The binder covers a patch of a GNAT family protein from Gudongella that runs from the face of a helix, where leucines sit among charged side chains, onto neighboring strands and loops rich in aromatic residues. The binder is a 63-residue miniprotein with two helices and a short C-terminal tail. All structures and binding changes here are computed from predicted interfaces, and none is measured.

Target sequence: MPSIETERLRLRKFKLSDIGDFYEYSSNPLVGPNAGWDYHRNREEALLLLKNFSNNNEIWAMEHKENSKVIGSIGVHKDRKRDNKGARMLGYVLNPEYWGRGLCTEATLALVKHAFEGMKVSLLSVYHYPDNERSRRVIEKCGFTYEGILRNATVTYDGKICDDLCYSMTWEEYIKIFGKKENK

Starting binder sequence: DDDDDDDDDFEARLDRAEAVALADAREMIRRRGDGGDPEDDEAEISRYASALRRRLRHYDYVR

Co-folded model of the target and the binder:
């Protein structure tokens, strides 16, 4: 799993020394629940998850270059809604103190490029819950195509049944969108 | 890719992650060295591993 550099971020493998920064955002109740998982109330639980992430080839730590702080995570996973091996699903979370600065969009665009050019995916999907307007804006800014709503698709950590709003980008769409960006 | 991953066997991935978490939780509690009741320690170890499994079930969303 390669490290990926952007203007303001280093996307890299998690390290156990990231535990302080990792716990800071993963214990924030505005973060996990919006991504469908419960926030951590226990540092030891967070450390076990961090160790899992540090051995994972699907998830990058988002290190903010200015202050060397890990401020979130972004990953490219199997898309469990599709049986196509070439399809992958993008997921991310960001520390609320860093919202509103375009950092999720910056990280997402870098992962889109890596997924298509490095991993050779045929399609990259991404999903959000109905009330997550922040993620919707990021997804739309990155050029994903809306596919529709999958009603009652997900049971969240707290037992609620939620719809998934479904987006994707094909290889052909990637070339159309990012070929123009590279020429700038 | 030398993984033995199977797209259809998400539960097997969670089983493996839980097994690793059991070992890690046991080592973490051993290093604390607080001299607790062995039965209480085993319950705590199990709770940590179960919590990790539950979180990994849901972590594959951006949302």
């Amino acid at each position: 799993m390669p490290s990926i550099e952007t203007e303001r971020l280093r996307l890299r493998k998690f390290k156990l020394s990231d535990i302080g920064d990792f716990y800071e955002y993963s214990s924030n109740p505005l973060v996990g629940p919006n991504a469908g998982w419960d926030y951590h109330r226990n540092r030891e639980e967070a450390l076990l998850l961090l160790k899992n992430f540090s051995n994972n080839n699907e998830i990058w730590a988002m290190e903010h270059k200015e202050n060397s702080k890990v401020i979130g995570s972004i990953g490219v996973h199997k898309d469990r809604k599709r049986d196509n091996k070439g399809a992958r699903m993008l997921g991310y979370v960001l520390n609320p103190e860093y919202w509103g600065r375009g950092l999720c969009t910056e990280a997402t665009l870098a992962l889109v490029k890596h997924a298509f050019e490095g991993m050779k995916v045929s399609l990259l999907s991404v999903y959000h819950y109905p009330d997550n307007e922040r993620s919707r804006r990021v997804i739309e800014k990155c050029g994903f195509t809306y596919e529709g709503i999958l009603r009652n698709a997900t049971v969240t950590y707290d037992g609620k049944i939620c719809d998934d709003l479904c987006y994707s980008m094909t290889w052909e769409e990637y070339i159309k969108i990012f070929g123009k960006k590279e020429n700038k | 890719d030398d993984d033995d991953d199977d797209d259809d066997d998400f539960e097997a991935r969670l089983d493996r992650a839980e097994a690793v978490a059991l070992a890690d939780a046991r080592e973490m509690i051993r290093r604390r060295g607080d001299g607790g009741d062995p039965e209480d320690d085993e319950a705590e170890i199990s709770r940590y591993a179960s919590a990790l499994r539950r979180r990994l079930r849901h972590y594959d969303y951006v949302r």

## Round 1: R55L and Y61H

Together, R55L and Y61H are computed to be strongly unfavorable. In the binder's second helix, Arg55 forms a salt bridge with target Glu45 and hydrogen-bonds to the backbone of Asp38 and Tyr39; leucine only rests against Trp37 and His40. In the tail, histidine touches the target as lightly as Tyr61 does. Neither substitution can be blamed alone.

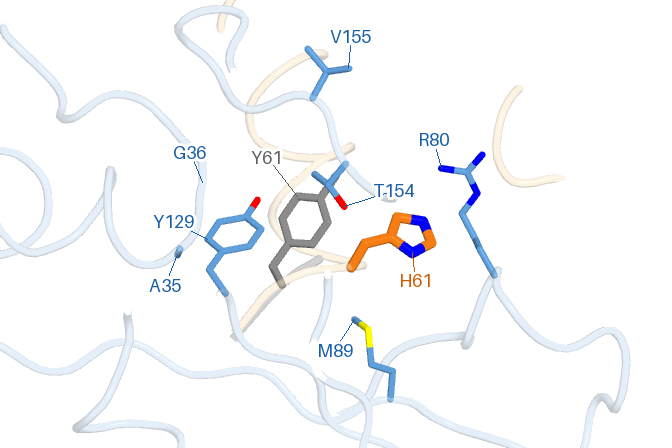
Y61H near target Arg80, Met89 and Tyr129, with the old side chain gray, the new one orange and target residues blue. Dashes in these pictures mark polar contacts in a single prediction; the text follows the consensus of the predictions, so the two can differ.

## Round 2: A25G

A25G, in the first helix, is computed to be unfavorable. Alanine and glycine both merely graze target Leu48, while binder Tyr48 and His58 lose packing on target Glu44 and Tyr157, respectively. Glycine's flexibility may loosen the helix.

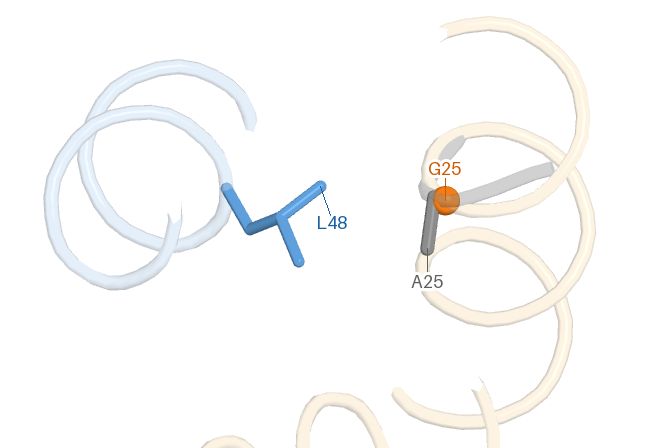
A25G beside target Leu48.

## Round 3: A25S

At the same position, A25S is computed to be neutral, and the starting design stays. Serine also just brushes target Leu48, though some packing slips elsewhere. Even a small side chain may support the helix better than none.

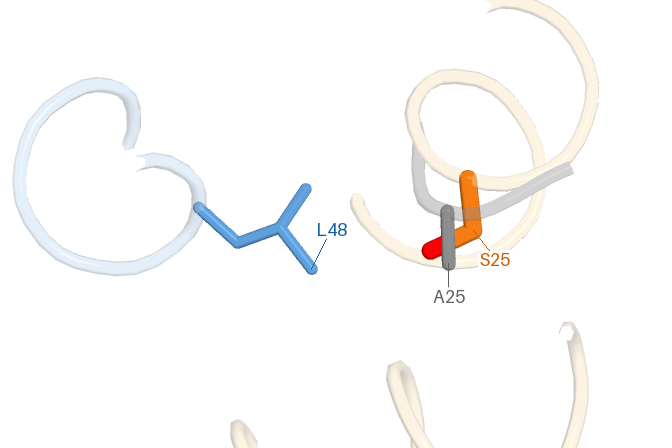
A25S beside target Leu48.

## Round 4: D24L

The substitution D24L is computed to be unfavorable. Leucine in the first helix keeps the packing on target Lys51 and reaches target Leu48, but gives up the salt bridge from Asp24 to that lysine. The charge pair is probably worth more than the added nonpolar contact.

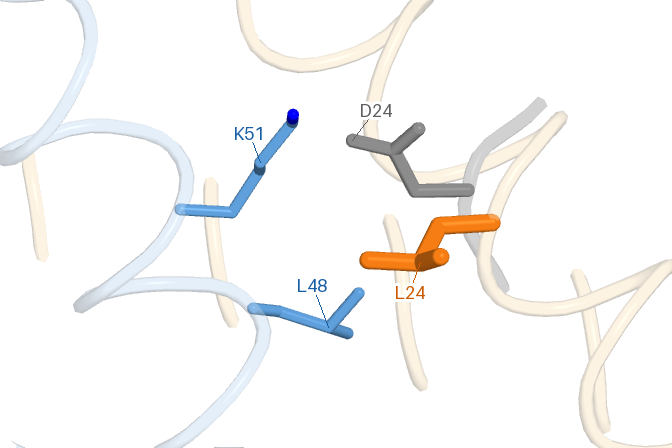
D24L with target Leu48 and Lys51.

## Round 5: R55T and R63G

The pair R55T and R63G is computed to be favorable and becomes the best design so far. Thr55 trades arginine's polar contacts for packing on target Trp37 and Leu49. Gly63 gives up side-chain contact with target Ala35, His128 and Tyr129, and its backbone hydrogen-bonds to that of Tyr92. Binder His58 also gains a hydrogen bond to the backbone of target Val155. Smaller residues may let the binder sit closer, although the credit cannot be divided.

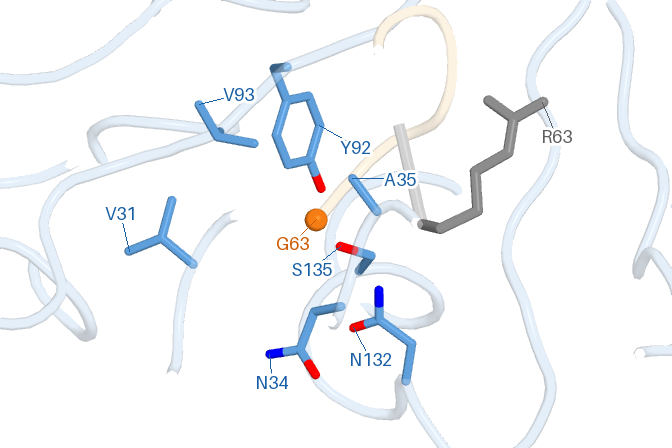
R63G near target Ala35, Tyr92 and Asn132.

## Round 6: L52R and L56F

Combining L52R with L56F is computed to be strongly unfavorable, and the variant's placement is too uncertain to assign contacts. Both original leucines, in the second helix, lie against target Leu49, with Leu52 also meeting target Leu48 and Leu56 meeting target Asn52. A charge or a bulky ring may fit poorly on this largely nonpolar patch.

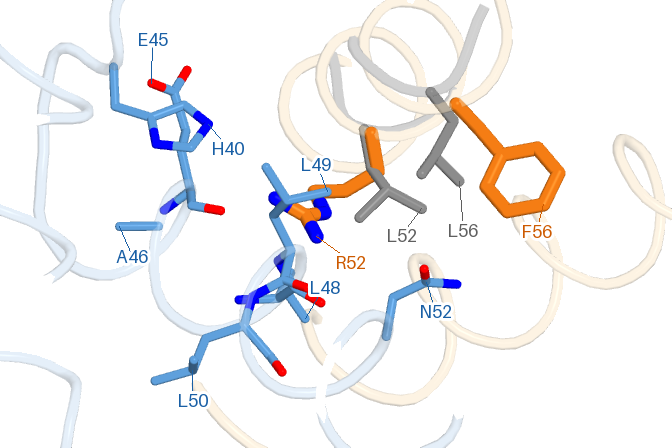
L52R and L56F, laid onto the earlier design's pose, near target Leu48, Leu49 and Asn52.

## Round 7: D60G

D60G is computed to be favorable and is carried forward. In the tail, Asp60 packs on target His77 and Met89 and pairs with Arg80, whereas glycine hardly touches the target. Its neighbor Tyr59, however, gains packing on target Trp37 and a backbone hydrogen bond to Arg80. A tail that can settle more freely appears to outweigh the lost salt bridge.

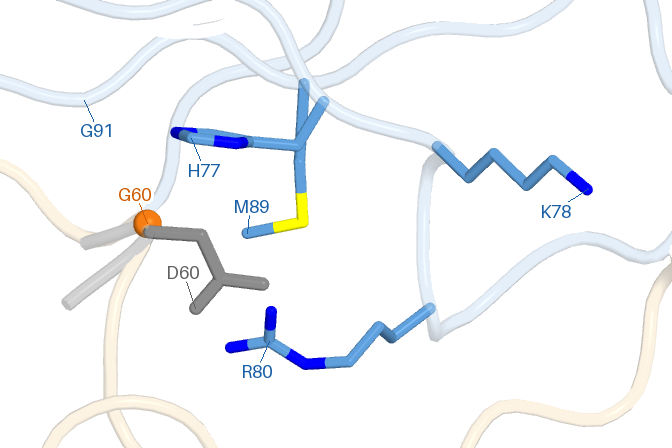
D60G near target His77, Arg80 and Met89.

## Round 8: D9S and L52V

With D9S and L52V, the change is computed to be negligible, and neither is kept. Position 9, in the acidic N-terminal stretch, makes no lasting contact either way. Val52 preserves leucine's packing on target Leu49 and adds target Leu48, so the patch stays covered.

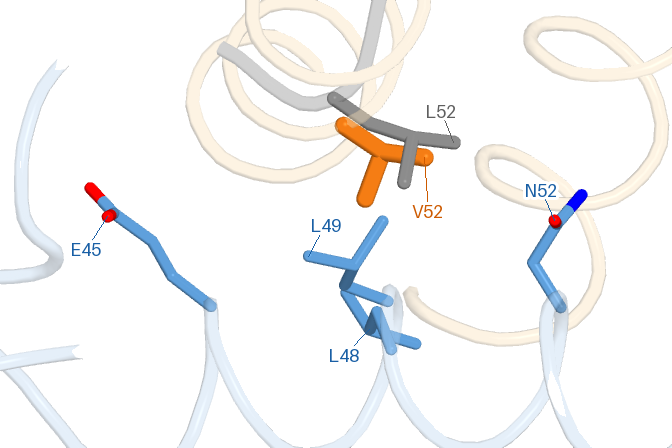
L52V near target Leu48 and Leu49.

## Round 9: D8L

D8L is likewise computed to be neutral and is set aside. Asp8 only skims target Lys78, and leucine finds no stable partner, suggesting that this position contributes little.

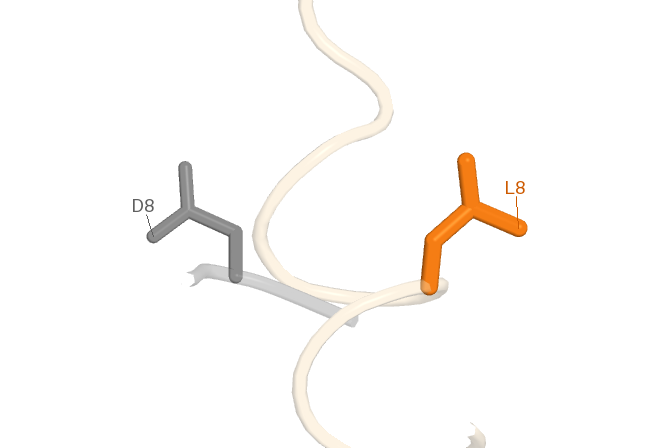
D8L, with the old binder laid onto the new pose and no target residue close enough to draw.

## Round 10: L52V

Alone, L52V is computed to be neutral, so leucine stays. Valine again lies on target Leu48 and Leu49, and binder Ala51 meets target Glu45. Either aliphatic side chain seems adequate.

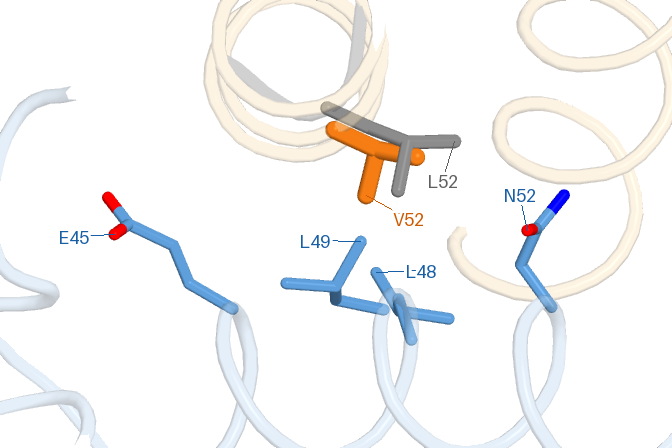
L52V with target Glu45, Leu48 and Leu49.

## Round 11: Y48F and L56I

Y48F with L56I is computed to be strongly unfavorable. In the second helix, phenylalanine retains tyrosine's packing on target Glu44, Glu45 and Leu48, but isoleucine nearly loses the hold that Leu56 has on target Leu49 and Asn52. This points toward position 56, where branching near the backbone may spoil the fit, though neither substitution is tested alone.

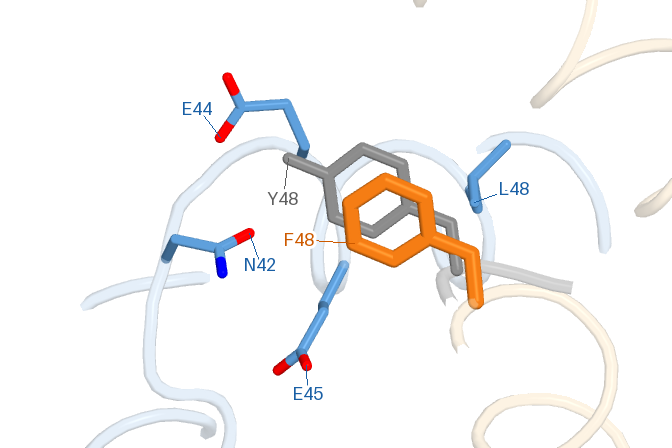
Y48F near target Glu44, Glu45 and Leu48.

## Round 12: A17L and V62Y

Made together, A17L and V62Y are computed to be highly unfavorable. Position 17, in the first helix, stays at the fringe of target Asn52. In the tail, Val62 nestles among target Gly91, Tyr92, Val126, His128 and Ser135. Tyrosine shifts toward Tyr129 and Asp164, and the backbone hydrogen bond moves from Tyr127 to Tyr92. Despite new hydrogen bonds to Thr154 and Asp164, the ring may be too large for valine's niche; A17L could also contribute.

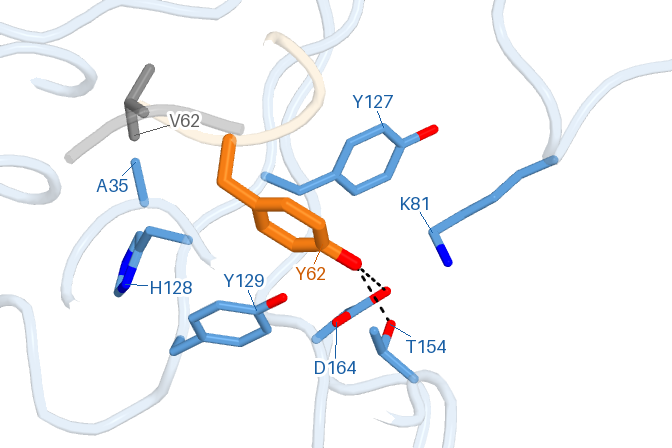
V62Y among target Tyr127, His128, Tyr129, Thr154 and Asp164.

## Round 13: Y48L

Y48L is computed to be favorable, giving a new best design so far. Leucine keeps the packing on target Glu44 and Glu45 but leaves target Leu48, which binder Leu52 now covers. Binder Met28 reaches target Leu47, and binder Arg47 forms a salt bridge with Glu45. Removing the ring plausibly lets the helices seat better.

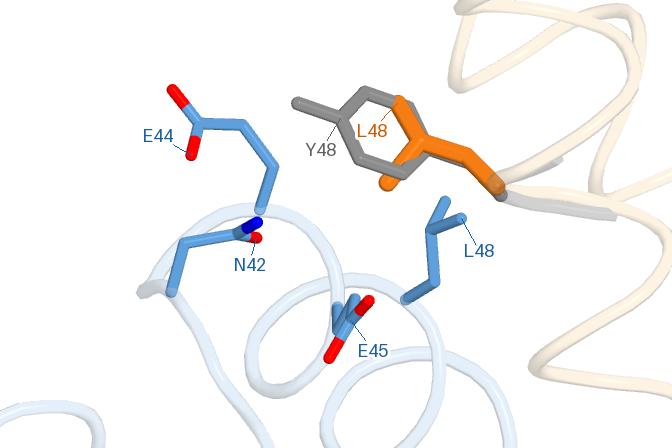
Y48L near target Glu44, Glu45 and Leu48.

## Round 14: D41V

The effect of D41V is computed to be negligible, and it is not adopted. Neither side chain at this second-helix position holds a contact with the target, and the small shifts elsewhere seem to balance.

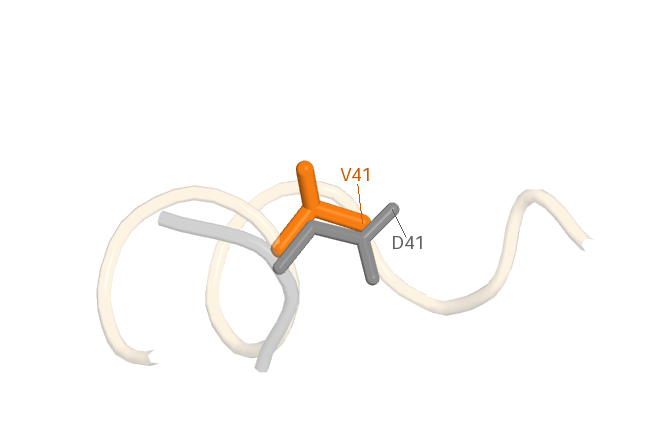
D41V, with no target residue near enough to draw.

## Round 15: A17L and G63L

A17L paired with G63L is computed to be strongly unfavorable. Leu17 again scarcely reaches target Asn52. Leu63 packs on target Asn34 and Ala35 and makes a backbone hydrogen bond to Ser135, but loses glycine's bonds to Tyr92 and Asn132. Binder Tyr59 and Tyr61 also lose hydrogen bonds to target Arg80 and Asp164, respectively. Bulk at the terminus may displace the tail, but A17L, shared with round 12, could contribute to both results.

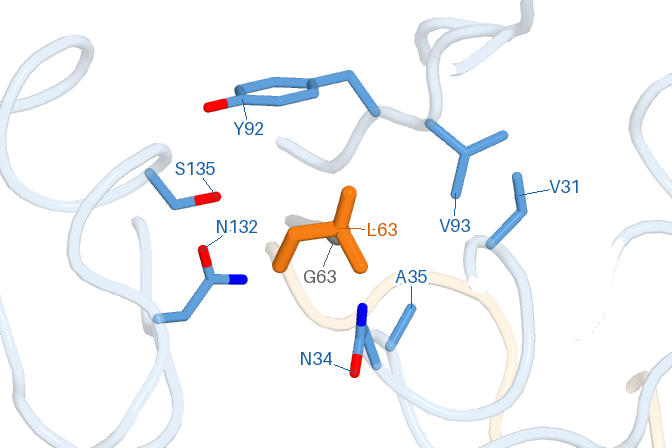
G63L near target Asn34, Ala35, Tyr92 and Asn132.

## Round 16: L48Q

L48Q is computed to be unfavorable, so leucine remains. Glutamine packs on target Leu48 but abandons Glu44 and Glu45. A compact nonpolar side chain apparently lies better along the carbon stems of these glutamates than a polar amide does.

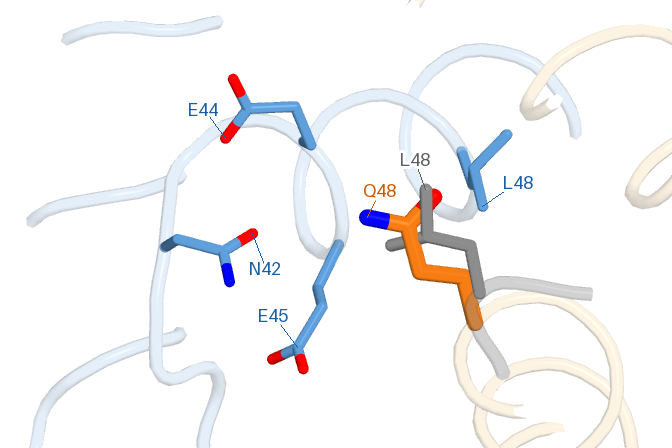
L48Q near target Glu44, Glu45 and Leu48.

## What the target favors

The best design overall comes from round 13 and carries Y48L, R55T, D60G and R63G. Its interface is confidently predicted, and it is computed to be much more favorable than the start.

Final binder sequence: DDDDDDDDDFEARLDRAEAVALADAREMIRRRGDGGDPEDDEAEISRLASALRRTLRHYGYVG

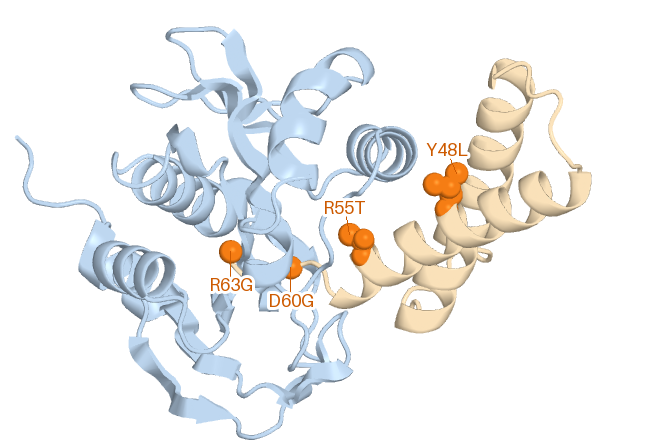
The final complex, with the target pale blue, the binder pale orange and side chains that differ from the start as orange spheres.

Along the target's helix, the predictions favor modest aliphatic side chains on the binder: leucine at 48 against Glu44 and Glu45, leucine or valine at 52, and leucine at 56 over Leu49, with Thr55 bridging to Trp37. Binder Asp24 is best kept paired with target Lys51, while Arg13 and Arg47 supply salt bridges to target Glu58 and Glu45.

On the strands and loops, binder His58, Tyr59 and Tyr61 provide aromatic packing and Val62 fills a small niche. The predictions favor glycine at 60 and, judging from paired substitutions, at 63, in a tail that hydrogen-bonds through its backbone. Substitutions at 8, 9 and 41 make little difference.

The predictions disfavor glycine at 25, leucine at 24 and glutamine at 48. With less certainty, because they come in pairs, they also argue against charge at 52, replacing Leu56 or Tyr61, and added bulk at 17, 62 or 63.